Target, human mitochondrial protein C2orf69: SSCSQARTMNPGGSGGARCSLSAEVRRRQCLQLSTVPGADPQRSNELLLLAAAGEGLERQDLPGDPAKEEPQPPPQHHVLYFPGDVQNYHEIMTRHPENYQWENWSLENVATILAHRFPNSYIWVIKCSRMHLHKFSCYDNFVKSNMFGAPEHNTDFGAFKHLYMLLVNAFNLSQNSLSKKSLNVWNKDSIASNCRSSPSHTTNGCQGEKVRTCEKSDESAMSFYPPSLNDASFTLIGFSKGCVVLNQLLFELKEAKKDKNIDAFIKSIRTMYWLDGGHSGGSNTWVTYPEVLKEFAQTGIIVHTHVTPYQVRDPMRSWIGKEHKKFVQILGDLGMQVTSQIHFTKEAPSIENHFRVHEVF

Starting binder, a nanobody (VHH): QVQLQESGGGLVQPGSSLRLSCAASGFTFSKYDMNWVRQAPGKGPEWVSAITFSGYYTNYATSVKGRFSISRDNPSKTLYLQMNSLRPEDSAVYYCAKDRWPYVKGSMFDTRGQGTQVTVSS

In silico complex, binder last:
């Protein structure tokens, strides 16, 4: 018996200090989905949504000719973000005696940064299902992981199916929690040339779809459409430990394409960003197998890598920088469009600059 | 160079207690999470416990939860494992390990000490 819950929350947090970017986000609806099942009903993730603003969509209040059939909503773009170690909801981070120092990189605050960078996109933060020591993000529902969340990649774990079903279920739950009111306002008035008398004793328990004759008022401005998979496109972003999800998806591409729905989902992915990927384990921080990368190159997905010295110039973890270079080189040799940047090269490696990649990518 | 030296093991009877210590040098101890791992003869390594760099959060393997307690003293660069209600199946060489429990296929350790033997004879 899965129980999915959705809560609306303010992305700016409580308390008081806010930046100007928070004001833009406060105009978007923010929804926390606390239990979203994937392909296996016993495997769920928490998701955070900042819905796209519905800019530019207004209705006419002119009497005269009723509007023709309402236009279909435009295709939507969705950004899926997988956070790294340490990152959690703002309130949890401020209470954490070690992680409070990085509270600016909470799930809500990063979602705000992403909403600014992708202003017409729906922003989804997909939280890992386990945090070891309340610190290490472990993506157990996406990839076989040790207790610290370091991955053991394979071709058949089921990460694509889990992600796809998370989205299906998250989109359905968000539709139940968000208002979609904008385009039906004129239906009754414009069609009512046959003035129907309706019984005055309306059914009280029925609500709901109250006739919107009174919605000749102007308040039903559309701020957004609910998320929809129809003709949707996707950008995937992994940060730090979250890059293990993107890597697992690459390992699965060949087998995952055999499912018609998953293949369509893969074809809807336009861009993937690896932001400063890293984890323990001595290897497999970046995908360096040519046979896996050949399948990836056939997708035509645009690739961005953004790294900092914190990950790629750490002498205690020297494999990370080597693997990153090999990943970029192999994809370039396969003809894929890869943009790769190393940031903060003239500053000492630091966790702060690791997080600041969100501001410069 | 990272150096870890475990001590405090010994031969004890079931139900006894022991306190293991791990002296650390060669790195800034207070910046790294620490772990205890054990290995019985003929068996693979088994993770026992972890503690975060400030000491605020700890975690334990199910087999030892409620009996063992991990702690650290950052000024003295020392990690501890208090082992109570010892059982014969706790017999093993105990190691401390720096940072995350590193796992590479076929390897459970990245950095550890020489170990200290704990034997619980029934």
């Amino acid at each position: 018996s899965s129980c999915s819950q959705a809560r609306t929350m303010n992305p700016g947090g409580s308390g008081g200090a806010r930046c100007s970017l928070s004001a833009e986000v406060r105009r978007r609806q923010c929804l926390q989905l606390s239990t979203v099942p994937g392909a296996d009903p016993q495997r769920s993730n928490e998701l955070l949504l900042l819905a796209a603003a519905g800019e530019g969509l207004e209705r006419q209040d002119l009497p005269g000719d009723p509007a023709k059939e309402e236009p279909q909503p435009p295709p939507q773009h969705h950004v899926l973000y997988f956070p790294g170690d340490v990152q959690n909801y703002h309130e949890i981070m401020t209470r954490h005696p070690e992680n409070y120092q990085w509270e600016n990189w909470s799930l809500e605050n990063v979602a705000t940064i992403l909403a600014h960078r992708f202003p017409n996109s729906y922003i989804w933060v997909i939280k890992c299902s386990r945090m070891h020591l309340h610190k290490f993000s472990c993506y157990d529902n996406f990839v076989k992981s040790n207790m610290f969340g370091a991955p053991e990649h394979n071709t058949d774990f089921g990460a694509f199916k889990h992600l796809y079903m998370l989205l299906v279920n998250a989109f359905n739950l968000s539709q139940n929690s968000l208002s979609k009111k904008s385009l039906n306002v004129w239906n009754k008035d414009s069609i009512a040339s046959n003035c129907r008398s309706s019984p005055s004793h309306t059914t009280n328990g029925c609500q709901g779809e109250k006739v919107r004759t009174c919605e000749k008022s102007d308040e039903s401005a559309m701020s957004f459409y609910p998320p929809s998979l129809n003709d949707a496109s996707f950008t995937l972003i992994g940060f730090s430990k979250g890059c293990v999800v993107l890597n697992q998806l690459l390992f699965e591409l060949k087998e995952a394409k055999k499912d018609k729905n998953i293949d369509a989902f893969i074809k809807s992915i336009r861009t993937m960003y690896w932001l400063d990927g890293g984890h323990s384990g001595g290897s497999n921080t970046w995908v360096t197998y040519p046979e896996v990368l050949k399948e990836f190159a056939q997708t035509g997905i645009i690739v961005h890598t953004h790294v900092t010295p914190y990950q790629v110039r750490d002498p205690m973890r020297s494999w990370i920088g080597k693997e990153h270079k090999k990943f970029v080189q192999i994809l370039g040799d396969l003809g894929m469009q890869v943009t790769s940047q190393i940031h903060f090269t003239k500053e000492a490696p630091s966790i702060e600059n690791h997080f600041r990649v969100h501001e410069v990518f | 160079q990272v150096q870890l030296q475990e001590s405090g093991g010994g031969l004890v009877q079931p139900g006894s207690s022991l306190r293991l210590s791990c002296a650390a040098s060669g790195f800034t101890f207070s910046k790294y999470d620490m772990n205890w791992v054990r290995q019985a003869p003929g068996k693979g390594p088994e993770w026992v416990s972890a503690i975060t760099f400030s000491g605020y959060y700890t975690n334990y393997a199910t087999s030892v939860k409620g009996r063992f307690s991990i702690s650290r003293d950052n000024p003295s660069k020392t990690l501890y494992l208090q082992m109570n209600s010892l059982r014969p199946e706790d017999s093993a060489v105990y190691y401390c390990a720096k940072d995350r429990w590193p796992y590479v296929k076929g390897s459970m350790f990245d950095t550890r000490g020489q170990g200290t033997q704990v034997t619980v004879s029934s």

Residues are numbered sequentially along each chain, not by an antibody scheme. Every structure and outcome here came from a computational prediction, and none was measured in an experiment.

The starting nanobody met the target mainly through CDR2, its second complementarity-determining region. On one side of the site lay a target loop carrying His96, Pro97 and Glu98. The binder's Thr52 and Ser54 hydrogen-bonded to Glu98, Phe53 lay against the same glutamate, and Tyr56 rested on Pro97. On the other side lay the target stretch from His132 to Lys135. There the binder's Asn59 touched His132, Ala50 and Thr52 sat against Leu133, and Asp33 of CDR1 formed a salt bridge with Lys135, although it was also near the negative charge of Glu98. Binder Tyr57 spanned both sides, touching target His96 and His134, and framework Trp47 leaned on target His132 and Met147.

Each round was compared with the baseline, meaning the best design up to that point.

Round 1 made two CDR2 swaps, T52N/Y57L, and predicted binding was reduced. Thr52 had offered a hydroxyl to target Glu98, and Tyr57 had set its ring against target His96 and His134. Asparagine places its polar atoms farther from the backbone than threonine does, and leucine has no flat aromatic face, so either swap could have disturbed the fit. The variant could not be placed reliably on the target, which left its new contacts unknown.

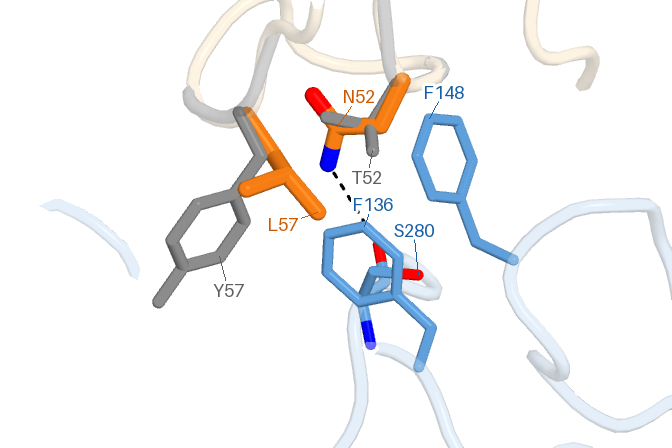
T52N/Y57L near target Phe136, Phe148 and Ser280, with the old binder laid onto the new pose, old side chains in gray, new ones in orange and target residues in blue. Dashes in these pictures mark polar contacts in a single prediction; the text counts only contacts that most of the models share.

Round 2 combined N59I/W101Y, in CDR2 and CDR3 respectively, for a predicted loss. Asn59 had rested against target His132, while Trp101 had no consistent partner on the target. Isoleucine put a branched hydrocarbon where a polar amide had met a histidine, which may have been costly. However, no dependable binding geometry emerged, and this round alone could not separate the two swaps.

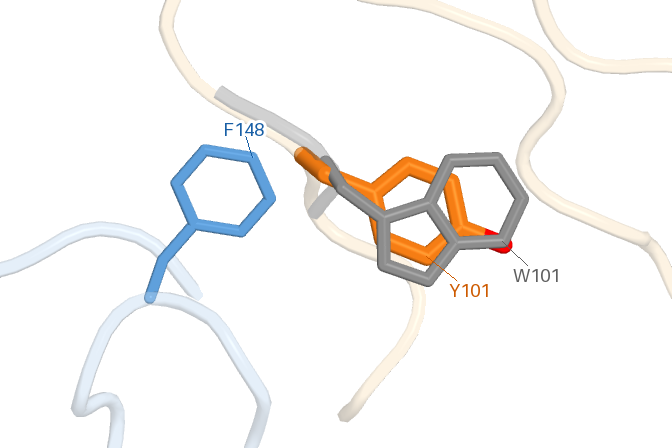
The W101Y swap, shown with target Phe148.

In round 3, T52H/F53H was predicted to be neutral. Both original residues had engaged target Glu98, but the binder now adopted a different pose, with His52 against target Phe136 and Phe148 and His53 against target Ser280. A similar outcome can therefore hide a quite different set of contacts. The starting design remained the baseline.

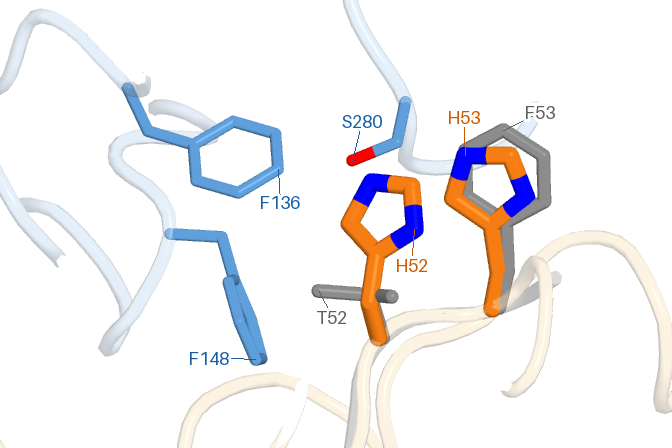
T52H/F53H with target Phe136, Phe148 and Ser280, the old binder superimposed on the new pose.

Round 4 paired T52S/W101Y, and predicted binding was greatly improved. The pose shifted. Ser52 kept the hydrogen bond to target Glu98 while giving up threonine's contact with Leu133, and Tyr101 settled against target Arg317, whereas the tryptophan had found no lasting contact. Serine retains the hydroxyl in a smaller side chain, and a tyrosine ring is a common partner for arginine, so together they may have let CDR2 and CDR3 engage at once.

Neither swap could be credited alone. W101Y had also been part of the predicted loss in round 2, which suggested either that Ile59 had outweighed it or that it needed Ser52. The T52S/W101Y design became the baseline.

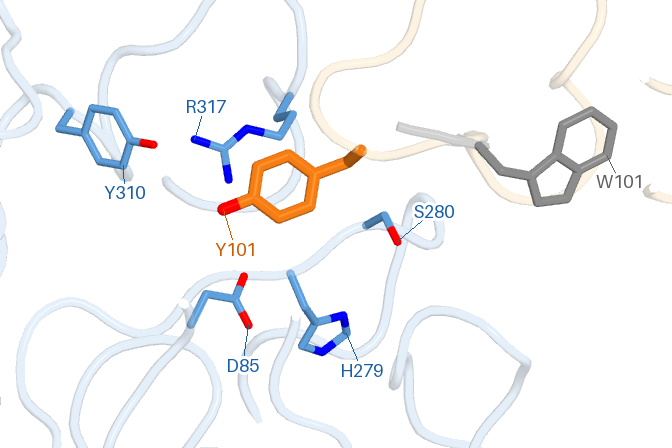
W101Y among target Asp85, His279, Ser280, Tyr310 and Arg317, with the old binder laid onto the new pose.

Round 5 tried N35L in CDR1 and gave a large predicted loss. Asn35 had only grazed target Phe148. Leucine might seem a natural neighbor for a phenyl ring, yet the variant had no trustworthy placement on the target. So light an original contact did not explain a loss this large, though the position may need polarity or a shape that leucine lacks.

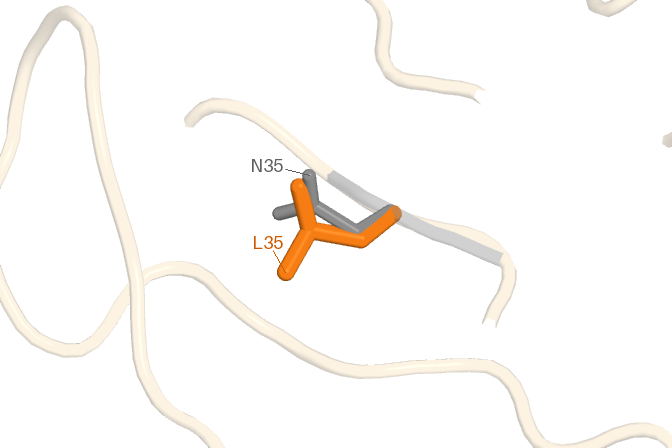
N35L, with the old binder overlaid on the new pose and no target residue close enough to be drawn.

In round 6, S52M/Y101W was predicted to be strongly deleterious. Methionine removed the hydroxyl that had bonded to target Glu98, and the return to tryptophan replaced the ring that had lain against target Arg317. Both side chains also grew, so crowding was as plausible as lost contacts. The modelled complex was too uncertain to tell, and the baseline kept Ser52 and Tyr101.

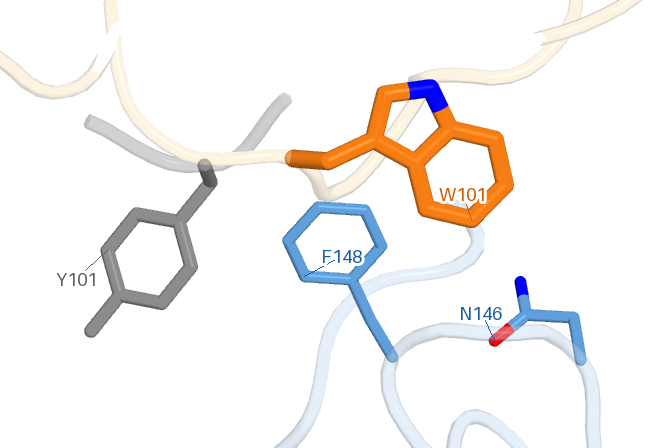
Y101W with target Asn146 and Phe148, the old binder laid onto the new pose.

Round 7 introduced N35Q, and predicted binding was sharply reduced. Glutamine keeps the amide of asparagine and adds a methylene, a modest change for a residue that had just brushed target Phe148. Even so, the binder found no well-defined position. Taken with the leucine result, this suggested that polarity alone was insufficient at position 35 and that length or shape mattered.

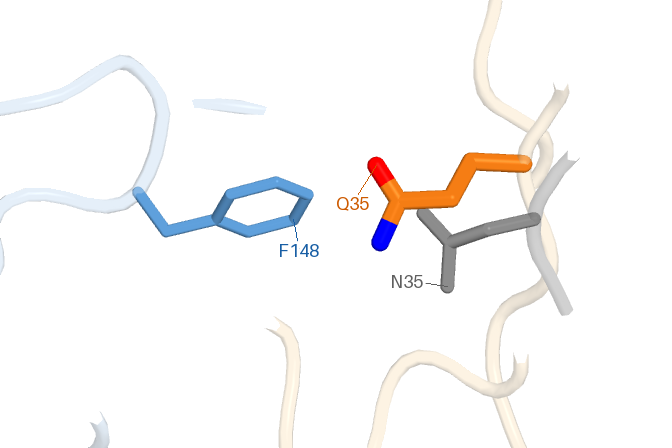
The N35Q swap, shown with target Phe148.

Round 8, N59H, brought a large predicted loss. In the baseline, Asn59 both lay against target His132 and hydrogen-bonded to it. Histidine can also form hydrogen bonds, but its bulkier ring may not have presented a donor or acceptor in the same place. The new pose was too doubtful to confirm that, although this single swap did show that position 59 was sensitive in its own right.

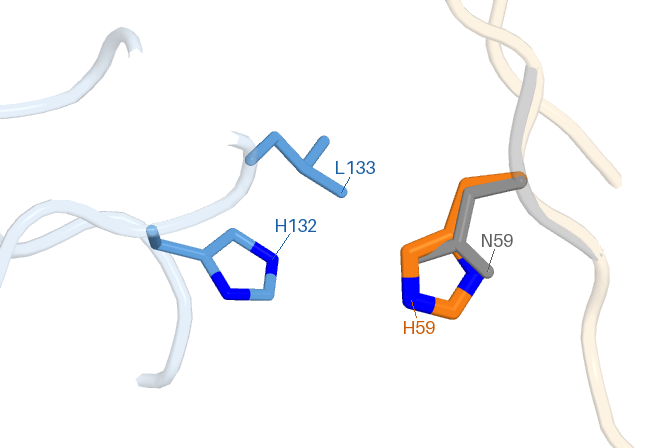
N59H beside target His132 and Leu133, with the old binder superimposed on the new pose.

Round 9 tried N35H and gave a slight predicted gain. His35 rested against target Phe148, which asparagine had hardly reached, and the pose shifted. In CDR3, Tyr101 added contact with target Met316, Val104 met target Val86, and Lys105 formed a salt bridge with target Asp314. Binder Asp33 also no longer sat close to the like charge of target Glu98.

A flat, polar ring may have suited the space beside Phe148 in a way that branched leucine and flexible glutamine did not. Despite the several new contacts, the predicted benefit was small. His35 was carried forward with Ser52 and Tyr101.

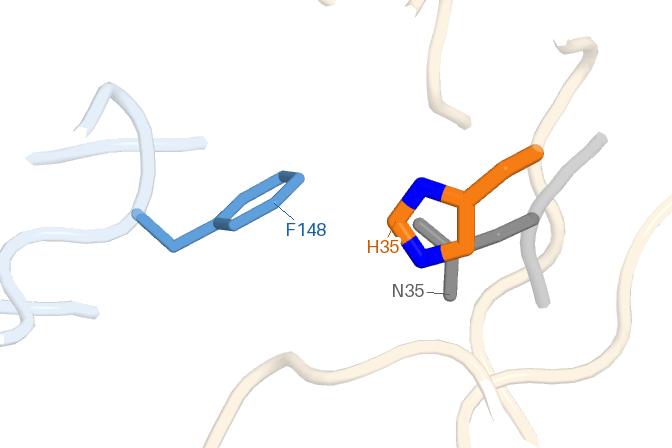
The N35H swap, shown with target Phe148.

In round 10, Y101Q greatly reduced predicted binding. Tyr101 had been nestled against target Ser280, Met316 and Arg317. Glutamine is polar but lacks the broad, rigid surface with which a ring can meet several neighbors together. Losing that surface was a likely cause, although the variant could not be positioned with any certainty.

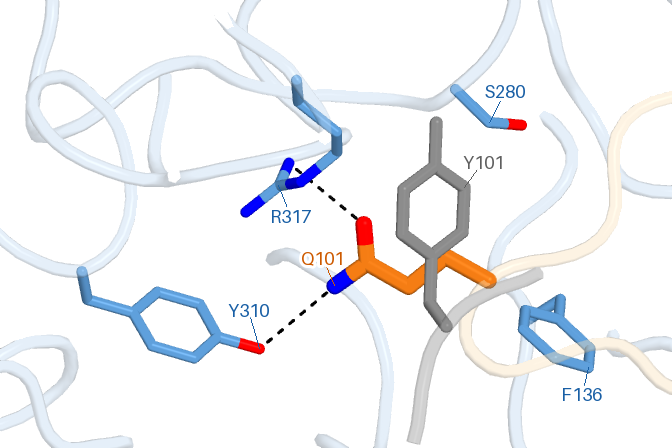
Y101Q with target Phe136, Ser280, Tyr310 and Arg317, the old binder overlaid on the new pose.

Round 11 made the CDR3 swap M108E, which was predicted to be beneficial. Met108 had lain against target Gly281, whereas Glu108 only skimmed Phe148, Ser280 and Gly281. These contacts did not explain the gain, since no new salt bridge or hydrogen bond appeared. One possibility was that a charged side chain suited a partly solvated edge of the interface better than a hydrophobic one. Glu108 joined the baseline.

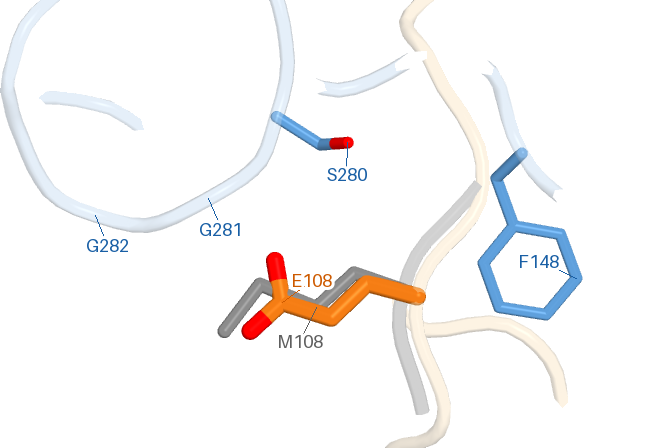
M108E beside target Phe148, Ser280, Gly281 and Gly282.

Round 12 combined F53K/N59S, and predicted binding was reduced. Lys53 lay against target Glu98 as phenylalanine had, without forming the salt bridge that their opposite charges might suggest. Ser59 hydrogen-bonded to the backbone of target Leu133, in place of asparagine's bond and packing with His132. Elsewhere, binder Trp47 gained contact with target His132 and Phe148, but binder Tyr103 lost its backbone hydrogen bond to target Lys135, and binder Asp33 was again near Glu98. The exchange appeared unfavorable overall, though the cost could not be assigned to either swap, and neither was kept.

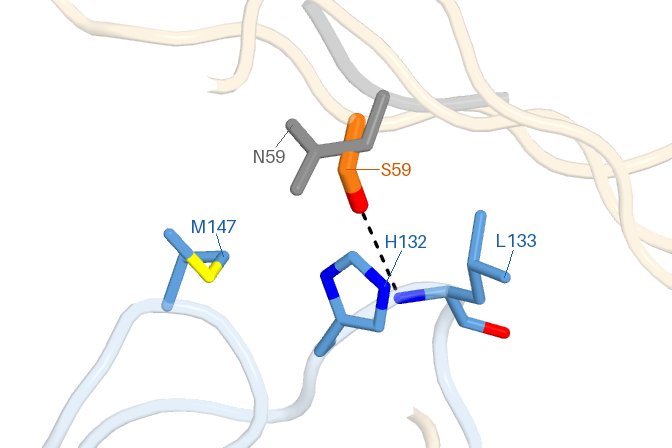
N59S with target His132, Leu133 and Met147.

In round 13, E108W led to a large predicted loss. Glu108 had made only glancing contact with target Phe148, Ser280 and Gly281, and with tryptophan there the binder had no credible pose. The large indole may have crowded those target loops. The predicted order of glutamate, then methionine, then tryptophan fitted a position that disfavored hydrophobic bulk.

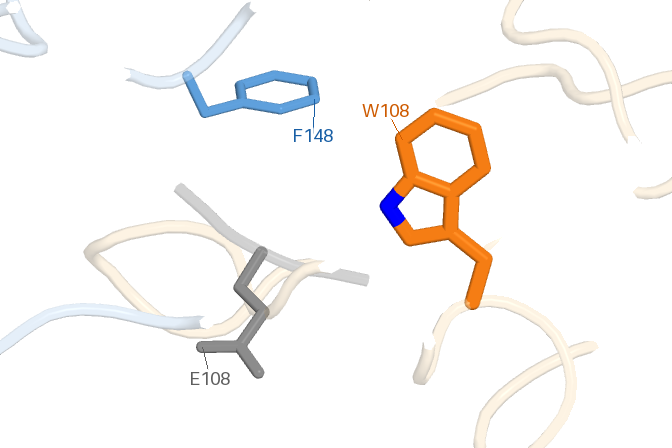
E108W with target Phe148, the old binder laid onto the new pose.

Round 14 made the swap Y57F, and predicted binding was essentially unchanged. Phe57 kept tyrosine's contacts with target His96, Pro97, Leu133 and His134 and added Glu98, while binder Trp47 picked up target Phe148. This suggested that the ring did the work at position 57 and the hydroxyl contributed little. The baseline retained tyrosine.

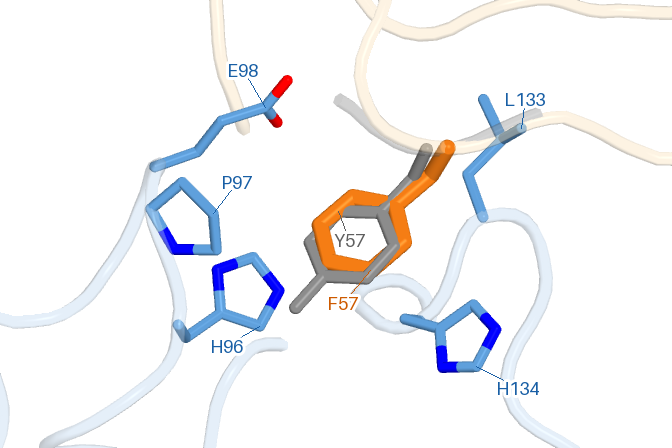
Y57F among target His96, Pro97, Glu98, Leu133 and His134.

The best design of the series was the one from round 11, which carried N35H/T52S/W101Y/M108E. Its predicted binding was greatly improved over the start, and its interface was modelled with confidence.

Final binder: QVQLQESGGGLVQPGSSLRLSCAASGFTFSKYDMHWVRQAPGKGPEWVSAISFSGYYTNYATSVKGRFSISRDNPSKTLYLQMNSLRPEDSAVYYCAKDRYPYVKGSEFDTRGQGTQVTVSS

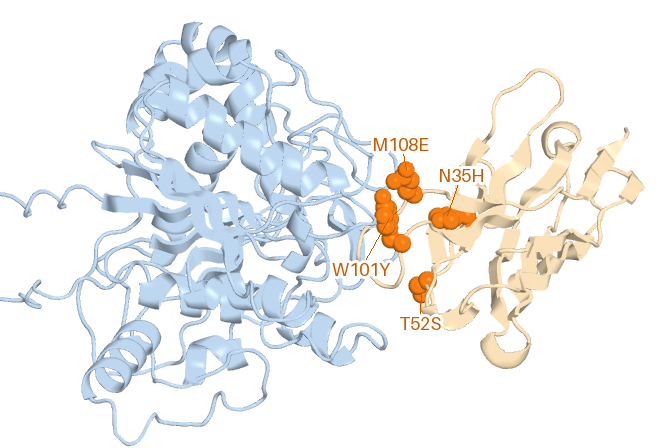
The whole final complex, with the target in pale blue, the binder in pale orange and the side chains that differ from the start as orange spheres.

Taken together, the predictions favored a binder that engaged this target with both CDR2 and CDR3. In CDR2, that meant small hydroxyl side chains at 52 and 54 to hydrogen-bond with target Glu98, an aromatic ring at 57 against target His96 and His134, and asparagine at 59 for target His132. In CDR3, it meant tyrosine at 101 against target Ser280, Met316 and Arg317, and glutamate at the lightly contacting position 108. Salt bridges from binder Asp33 to target Lys135 and from binder Lys105 to target Asp314 supported the modelled interface, although those binder positions, like 54, were never varied. Target Phe148 was met by the binder's Ser107, Phe109 and residue 35, where histidine was slightly preferred to asparagine.

The predictions disfavored leucine or glutamine at 35, histidine at 59, glutamine at 101 and tryptophan at 108, each of which was tested alone. The evidence against asparagine or methionine at 52, lysine at 53, leucine at 57, isoleucine or serine at 59 and tryptophan at 101 was weaker, because it came from paired swaps. For the same reason, Ser52 and Tyr101 were favored as a pair, with neither shown to deliver the predicted gain alone.